# Fitting a Minibinder to a Chryseobacterium Receiver Domain

The surface covered by this minibinder consists of two exposed strand edges and the helices beside them, with a hydrophobic centre and a charged rim. It belongs to a response regulator receiver domain-containing protein from Chryseobacterium.

Target sequence: MTKDYLNVFLIEDDEGKRIFFENIFTDSKIAITTNTFHNVKCVMDLLGEEDILVPEMVWINKSILEKDNSEFLSEIKSDVKFNTMVILIYSEKFKNDEEDDFLVKGANILMKLPDNYKDMKKIVSEIITINWQYHTSGFNKNNFIMKV

Starting binder, 75 residues: EDDSPLVIKFAGVIIRVNKKNEEVTIRFDGREVKLGVNESVEVEVEDDGELKRVSIDVRKDGDRLVVVVDVEYLN

Structure prediction before any mutation:
Amino acid sequence: MTKDYLNVFLIEDDEGKRIFFENIFTDSKIAITTNTFHNVKCVMDLLGEEDILVPEMVWINKSILEKDNSEFLSEIKSDVKFNTMVILIYSEKFKNDEEDDFLVKGANILMKLPDNYKDMKKIVSEIITINWQYHTSGFNKNNFIMKV
Amino acid sequence: EDDSPLVIKFAGVIIRVNKKNEEVTIRFDGREVKLGVNESVEVEVEDDGELKRVSIDVRKDGDRLVVVVDVEYLN
């Protein structure tokens, strides 16, 4: 059976943002299944189950990582079965040394949230497109084209 | 004003896109290269014990900045 969709975990406790991202994902030309969580613990509990289907992407609000004071990134990246997961952290703002810290700990993408829906839809759509190619292409995993 | 909407870590290279300045910053092995529109770079990096050649080309298509990234593994 050929994979026809991206499975995305969204870790966000603000209802407005959850609806916002879910609407963008629903409008995507690429089929996306979204599971949403209020905190990192719920995600870690689910990923600890033996029969869980590993998502292609995890999108997480920076504020939740900071609030939970968790070693989420290091725990995820230390487990070989999660190697293919793309970890995206988003925020309205990133400090310079903060970016390096997240990347060293294992984040793959840092996304600064634009101020408006049009720009948000553009960047989210491009990230989805890149990740579709990454997860569905065995031959082209070594390249991508990004339009921002 | 720091306007960096997207940072991607890929193949041992950190790619930071600054749309406002139309500039892409590539960081690898403690070094940094900045590319503007119609510029490109080819660098060799060691990542996870493997030597790789990473090519990055920056173009513009309308109001969008186009970043093309290609990785070749060197054995």
């Amino acid at each position: 059976m050929t994979k026809d969709y991206l499975n995305v975990f969204l870790i966000e406790d603000d209802e407005g943002k959850r609806i916002f991202f879910e609407n963008i994902f629903t409008d995507s030309k690429i089929a996306i299944t979204t599971n949403t969580f209020h905190n990192v613990k719920c995600v870690m509990d689910l990923l600890g189950e033996e029969d869980i289907l590993v998502p292609e992407m995890v999108w997480i609000n920076k504020s939740i990582l900071e609030k939970d004071n968790s070693e989420f990134l290091s725990e995820i990246k230390s487990d070989v079965k999660f190697n293919t997961m793309v970890i995206l952290i988003y925020s309205e703002k990133f400090k310079n040394d903060e970016e390096d810290d997240f990347l060293v700990k294992g984040a793959n993408i840092l996304m600064k949230l634009p101020d408006n829906y049009k720009d948000m839809k553009k960047i989210v759509s491009e990230i989805i497109t890149i990740n579709w190619q990454y997860h569905t292409s065995g031959f082209n995993k070594n390249n991508f084209i990004m339009k921002v | 004003e720091d306007d960096s909407p997207l940072v991607i870590k890929f193949a041992g290279v950190i790619i930071r896109v600054n749309k406002k300045n139309e500039e892409v910053t590539i960081r690898f092995d403690g070094r940094e290269v900045k590319l503007g529109v119609n510029e490109s770079v080819e660098v060799e990096v060691e990542d996870d014990g493997e030597l790789k050649r990473v090519s990055i080309d920056v173009r513009k298509d309308g109001d969008r900045l186009v970043v093309v990234v290609d990785v070749e593994y060197l054995n």

All structures and changes in binding described here are computed, and none has been checked by measurement.

Binder strand 1 pairs with the backbone of target Asn108, Leu110 and Lys112, while strand 7 pairs along target Asn142 to Val148. Binder Arg16, Arg27 and Arg64 form salt bridges with target Glu99, Asp100 and Glu126, respectively. Each candidate mutates the current lead, initially the starting binder, and is compared with it.

## Asp61Tyr

Asp61Tyr is predicted to diminish binding greatly. The aspartate, on strand 6, only grazes target Lys147, yet the candidate cannot be placed reliably on the target. So faint a contact does not explain the loss.

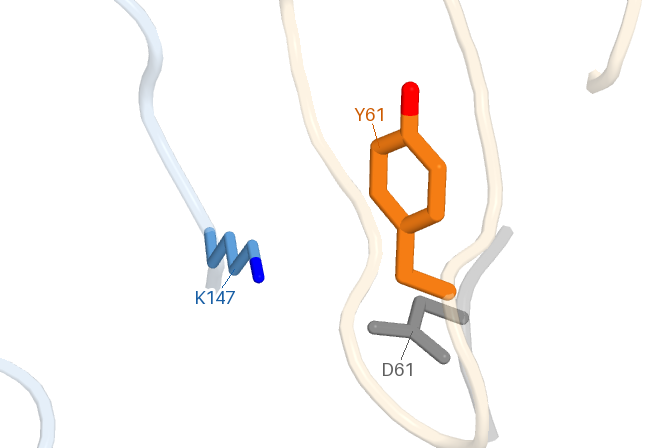
Asp61Tyr overlaid on the earlier pose near target Lys147, with the old side chain gray, the new one orange and target residues blue. Dashes in these pictures mark polar contacts in a single prediction; some don't hold up in repeat predictions, and the text doesn't count them.

## Val7Trp/Lys9Tyr/Ile15Lys

The calculation strongly disfavors Val7Trp/Lys9Tyr/Ile15Lys. On strand 1, Val7 rests against target Leu110 and Lys9 hydrogen-bonds to the backbone of target Leu103; Ile15, on strand 2, brushes target Phe144. No dependable complex emerges after mutation. Bulky rings may disturb the strand pairing, although the new charge could also contribute.

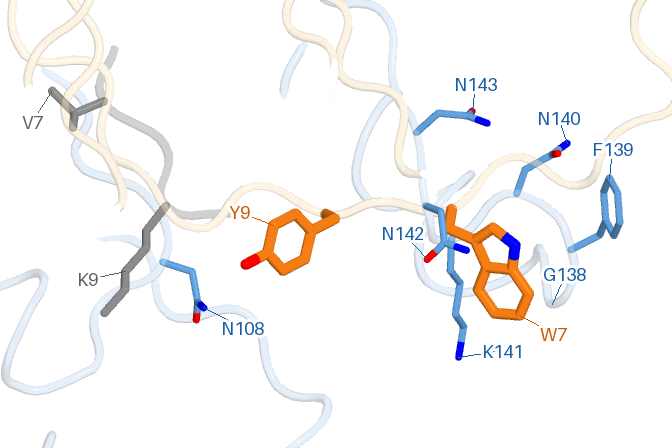
Lys9Tyr and Val7Trp overlaid on the earlier pose, with target Asn108 and Gly138 to Asn143.

## Asp3Gln/Lys9Leu/Asp61Gln

Asp3Gln/Lys9Leu/Asp61Gln is far inferior by the score, and its position on the target is uncertain. The aspartates only skim target Lys112 and Lys147. Leucine cannot reproduce the side-chain hydrogen bond from Lys9 to target Leu103, a possible cause that is not tested alone.

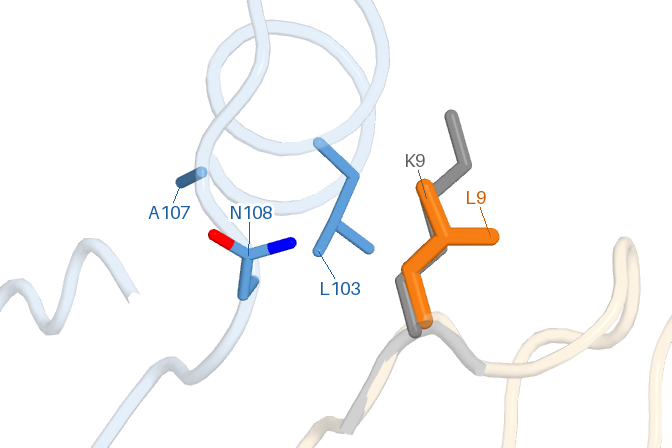
Lys9Leu overlaid on the earlier pose, with target Leu103, Ala107 and Asn108.

## Asp70Leu

Asp70Leu leaves predicted binding about the same and is not kept. Either side chain lies against target Asn143 from strand 7, which suggests that this contact needs no charge.

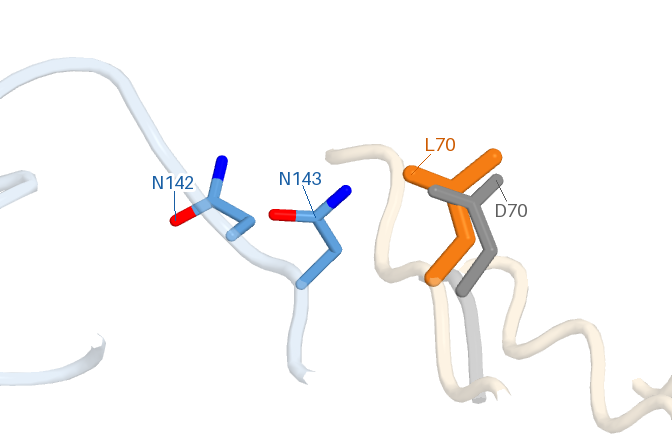
Asp70Leu beside target Asn142 and Asn143.

## Leu65Tyr/Val69Trp

Leu65Tyr/Val69Trp underperforms badly in silico. In the current lead, these strand 7 residues pair with the backbone of target Val148 and Phe144, respectively, and Val69 also leans on the phenylalanine. The candidate has no trustworthy placement, perhaps because one or both rings crowd the paired strands.

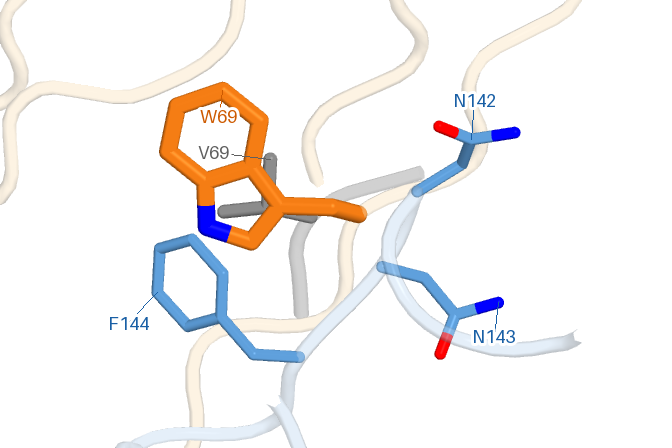
Val69Trp overlaid on the earlier pose, with target Asn142, Asn143 and Phe144.

## Ile8Ala/Lys19Gly

A large drop in binding is predicted for Ile8Ala/Lys19Gly. Ile8 reaches from strand 1 to target Ile109 and Met146, while loop residue Lys19 meets target Val148. Truncating both probably removes useful nonpolar packing, and the model no longer settles on a complex.

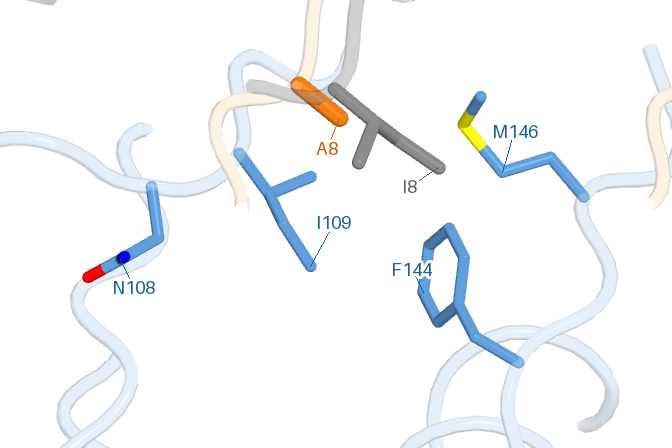
Ile8Ala among target Asn108, Ile109, Phe144 and Met146.

## Pro5Tyr/Leu6Tyr/Lys19Val

Pro5Tyr/Leu6Tyr/Lys19Val roughly ties with the current lead by the score and is not adopted. On strand 1, Tyr5 adds a hydrogen bond to target Glu99, and Tyr6 extends the leucine's contacts with target Ile123 and Ile127 to Ile130, Met146 and Val148. Residue 19 shifts from target Val148 to Lys122 and Ile123, while binder Arg64 loses its salt bridge. Broader contact need not improve a design.

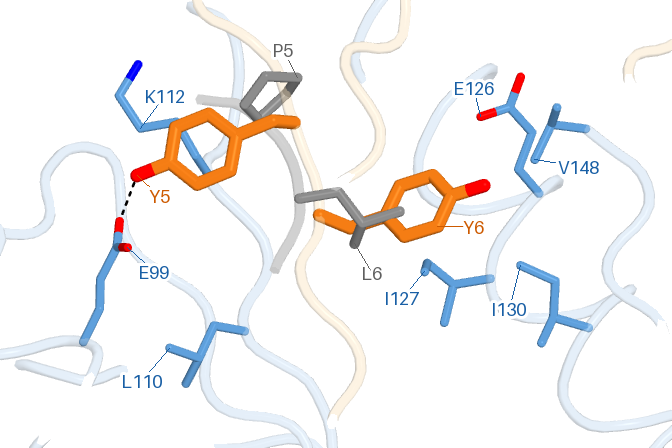
Leu6Tyr and Pro5Tyr with target residues including Glu99, Lys112, Ile127 and Ile130.

## Arg27Glu/Val66Ile

Arg27Glu/Val66Ile is heavily disfavored by the calculation, which finds no reliable arrangement. Arg27, on strand 3, pairs with target Asp100, so reversing its charge plausibly introduces repulsion. Enlarging Val66, which lies against target Lys147, may also matter.

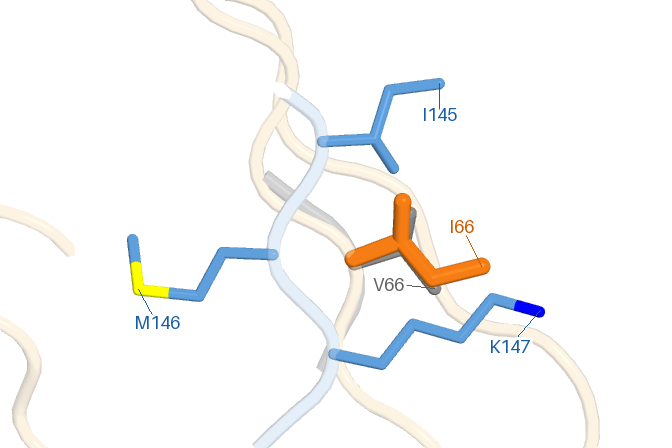
Val66Ile overlaid on the earlier pose, with target Ile145, Met146 and Lys147.

## Asp2Arg/Val7Arg/Ile8Phe

In silico, Asp2Arg/Val7Arg/Ile8Phe underperforms by a wide margin. Asp2 scarcely reaches target Asn96, but Val7 and Ile8 cover target Leu110, Ile109 and Met146. The candidate's docking is unresolved; a charge and a rigid ring may suit this nonpolar patch poorly.

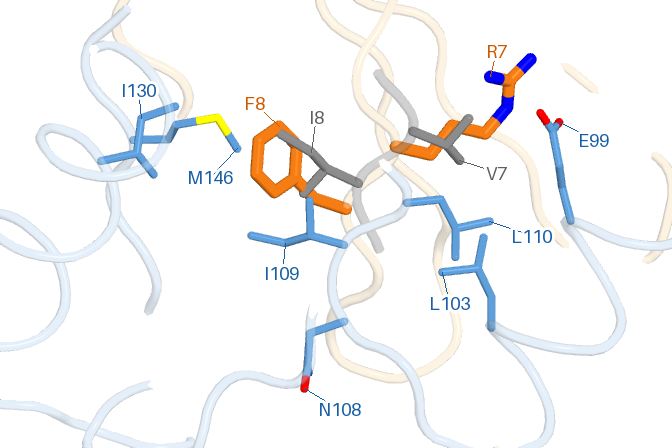
Val7Arg and Ile8Phe with target residues including Leu103, Ile109, Leu110 and Met146.

## Pro5Asp/Phe10His/Val17Ile

Pro5Asp/Phe10His/Val17Ile is predicted to boost binding and becomes the current lead. Asp5 preserves the backbone bond to target Lys112. His10, on the same strand, keeps the phenylalanine's contact with target Phe144 but not Asn142, and Ile17, on strand 2, still meets target Met146.

Nearby, binder Asp3 gains a salt bridge to target Lys112, while Leu6 and Val7 gain packing against target Met111 and Leu103. Strand 1 may therefore sit more snugly, though no single mutation can take the credit.

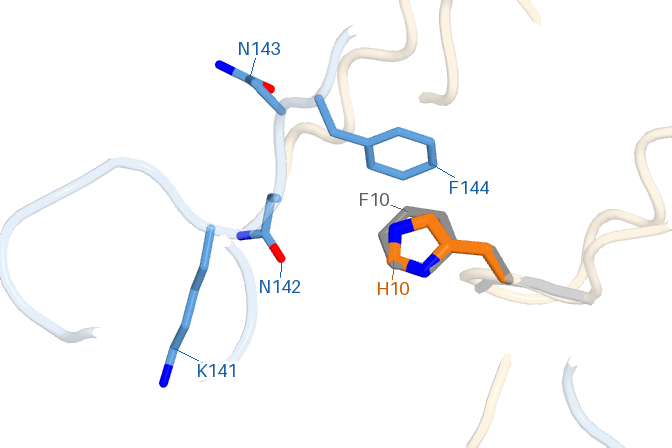
Phe10His beside target Lys141 to Phe144.

## Leu6Lys

By the score, Leu6Lys is greatly inferior. Leu6 nestles among target Met111, Ile123 and Ile127, whereas the lysine candidate yields no credible complex. The likely reason is the cost of stripping water from a charged group to bury it among hydrophobic side chains.

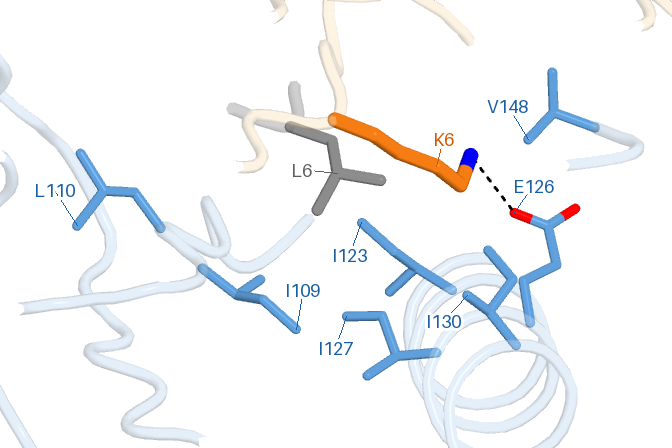
Leu6Lys with target residues including Ile109, Ile123, Ile127 and Ile130.

## Asp2Pro

The calculation is essentially indifferent to Asp2Pro, so the current lead stands. In the N-terminal loop, aspartate has no lasting target contact and proline only brushes target Asn96, so little seems to be lost or gained.

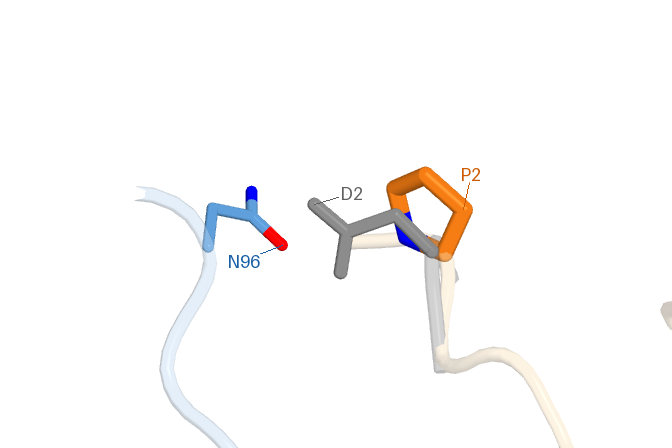
Asp2Pro near target Asn96.

## Ile8Val/Arg27Lys/Val66Asn

Ile8Val/Arg27Lys/Val66Asn performs about as well as the current lead in silico and is set aside. Val8 retains target Met146 but releases Ile109, Lys27 gives up the salt bridge to target Asp100, and Asn66 only skims target Met146 and Lys147. That bridge appears dispensable here, so repulsion or the accompanying mutation better explains the earlier Arg27Glu result.

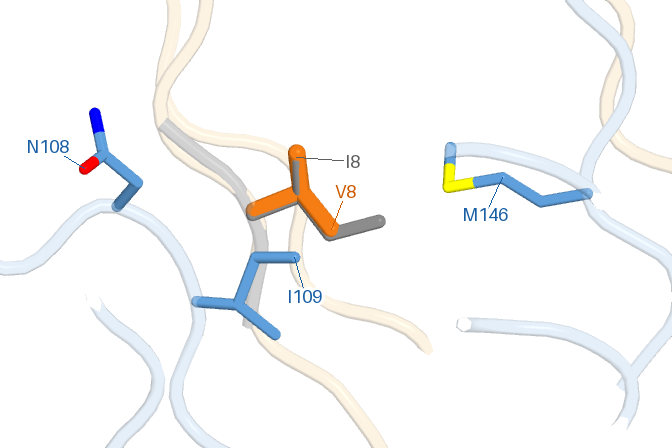
Ile8Val with target Asn108, Ile109 and Met146.

## His10Ile/Arg64Met/Tyr73Leu

Predicted binding hardly moves with His10Ile/Arg64Met/Tyr73Leu, which is not carried forward. Isoleucine takes over the histidine's contact with target Phe144, and neither residue at position 73 holds the target steadily. On strand 7, Met64 stays against target Lys147 but loses the arginine's hydrogen bond to it and the salt bridge to target Glu126. These polar links apparently add little on balance.

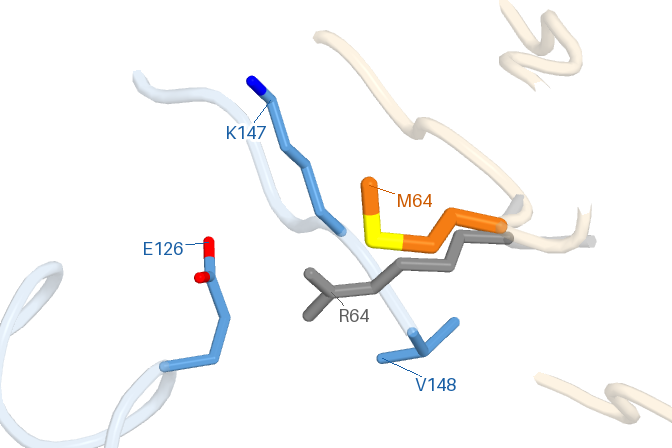
Arg64Met with target Glu126, Lys147 and Val148.

## Asp2Tyr

Asp2Tyr is superior by the score and joins the current lead. Where aspartate has no stable partner, tyrosine lies against target Phe94, Lys95, Asn96 and Glu99 and hydrogen-bonds to Glu99. A broad ring with a polar tip seems well suited to this mixed surface, which proline hardly reaches. The gain comes despite lost salt bridges from binder Asp3 to target Lys112 and from binder Arg16 to target Asp100.

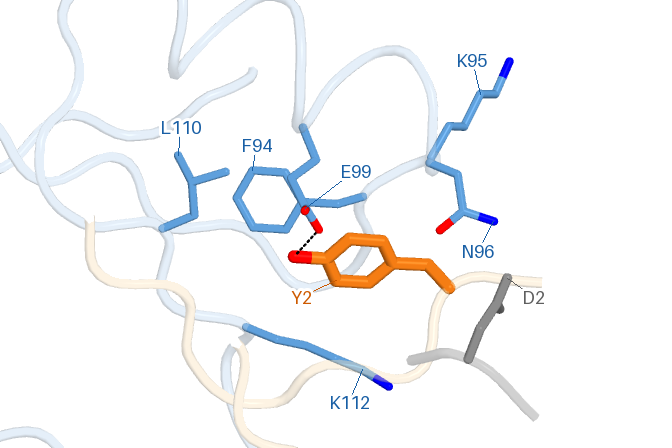
Asp2Tyr, with the old binder overlaid on the new pose, near target Phe94, Lys95, Asn96 and Glu99.

## Ile15Leu/Val68Ala

The calculation favors Ile15Leu/Val68Ala, and both mutations are kept. On strand 2, residue 15 trades a glancing contact with target Met146 for one with Phe144. On strand 7, Val68 rests on target Ile145, whereas alanine merely grazes it and Phe144. These contacts do not account for the improvement.

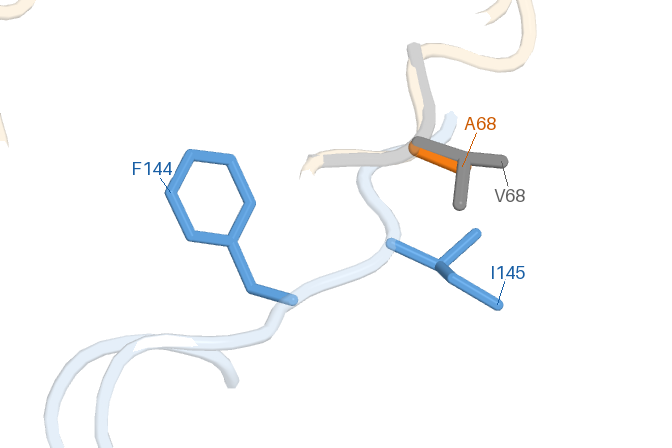
Val68Ala beside target Phe144 and Ile145.

## Leu6Phe/Val67Tyr/Ala68Phe

Leu6Phe/Val67Tyr/Ala68Phe is predicted to diminish binding sharply. Phe6 loses target Met111 but gains Ile127 and Val148. Tyr67 keeps the valine's backbone bond and adds packing against target Met146 and Val148, while Phe68 covers target Ile145. Elsewhere, binder His10 loses the hydrogen bond and packing it has with target Asn142 in the current lead. The added rings may together distort the fit, since a ring at position 6 is tolerated in an earlier candidate.

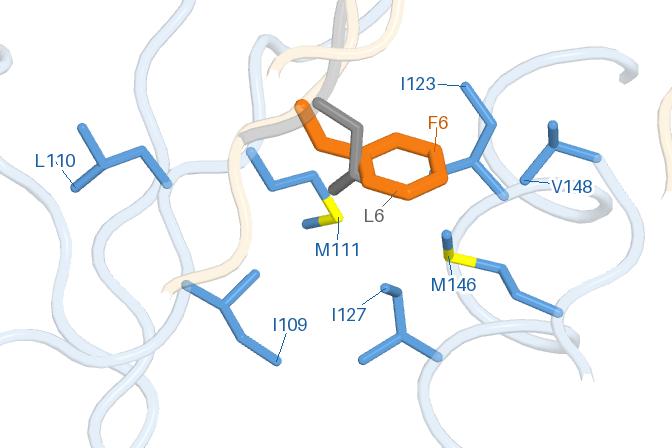
Leu6Phe with target residues including Met111, Ile123, Ile127, Met146 and Val148.

## Val69Met

Val69Met is about level by the score and is not retained. Methionine preserves both the backbone bond and the packing with target Phe144, suggesting that a flexible nonpolar chain fits this part of strand 7. New contacts from binder His10 to target Tyr134 and from binder Leu15 to target Phe144 bring no evident benefit.

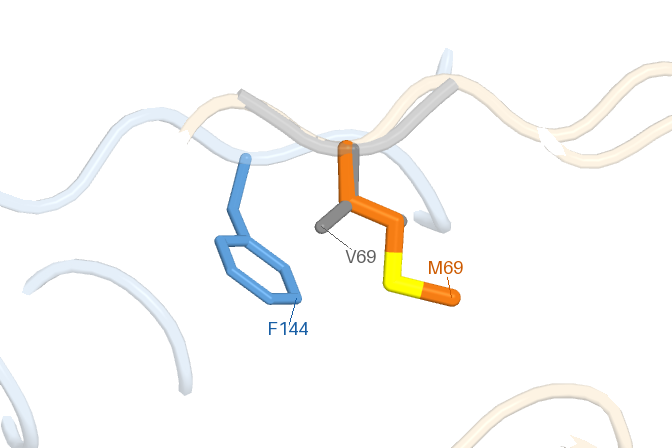
Val69Met beside target Phe144.

## The resulting design

The best design carries Asp2Tyr/Pro5Asp/Phe10His/Ile15Leu/Val17Ile/Val68Ala. It far outperforms the starting binder in silico, and its interface is predicted with confidence.

Final sequence: EYDSDLVIKHAGVILRINKKNEEVTIRFDGREVKLGVNESVEVEVEDDGELKRVSIDVRKDGDRLVVAVDVEYLN

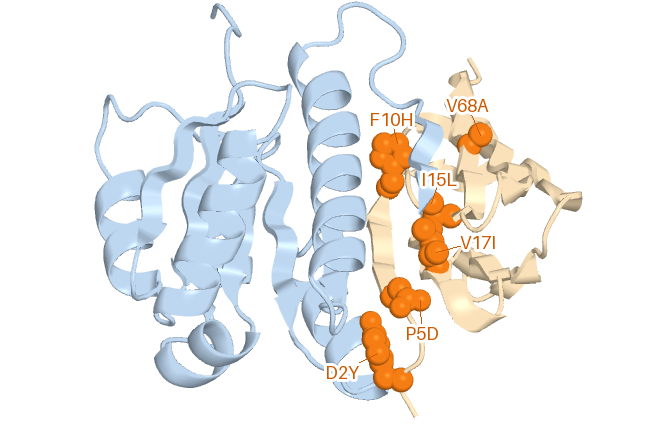
The whole final complex, with the target pale blue, the binder pale orange and side chains that differ from the start as orange spheres.

## What this target wants from a binder

The predictions favor backbone pairing with both target edges, through binder positions 5, 7 and 9 on one side and 65, 67 and 69 on the other. They favor an uncharged, largely hydrophobic residue such as leucine at position 6, facing target Met111 and Ile123. Moderate nonpolar side chains fit at 7, 8 and 69, and lysine at 9 reaches the backbone of target Leu103.

Tyrosine at binder position 2, against target Phe94 to Glu99, is the only gain traced to a single mutation. Pro5Asp/Phe10His/Val17Ile and Ile15Leu/Val68Ala are favored as groups. Positions 10, 64 and 70 tolerate other chemistry, and several salt bridges appear expendable.

The clearest things to avoid are lysine at 6 and, for unexplained reasons, tyrosine at 61. Combined mutations also caution against loading the paired strands with several large rings, placing arginine at 7, cutting position 8 to alanine, replacing Lys9, or setting a negative charge at 27 opposite target Asp100.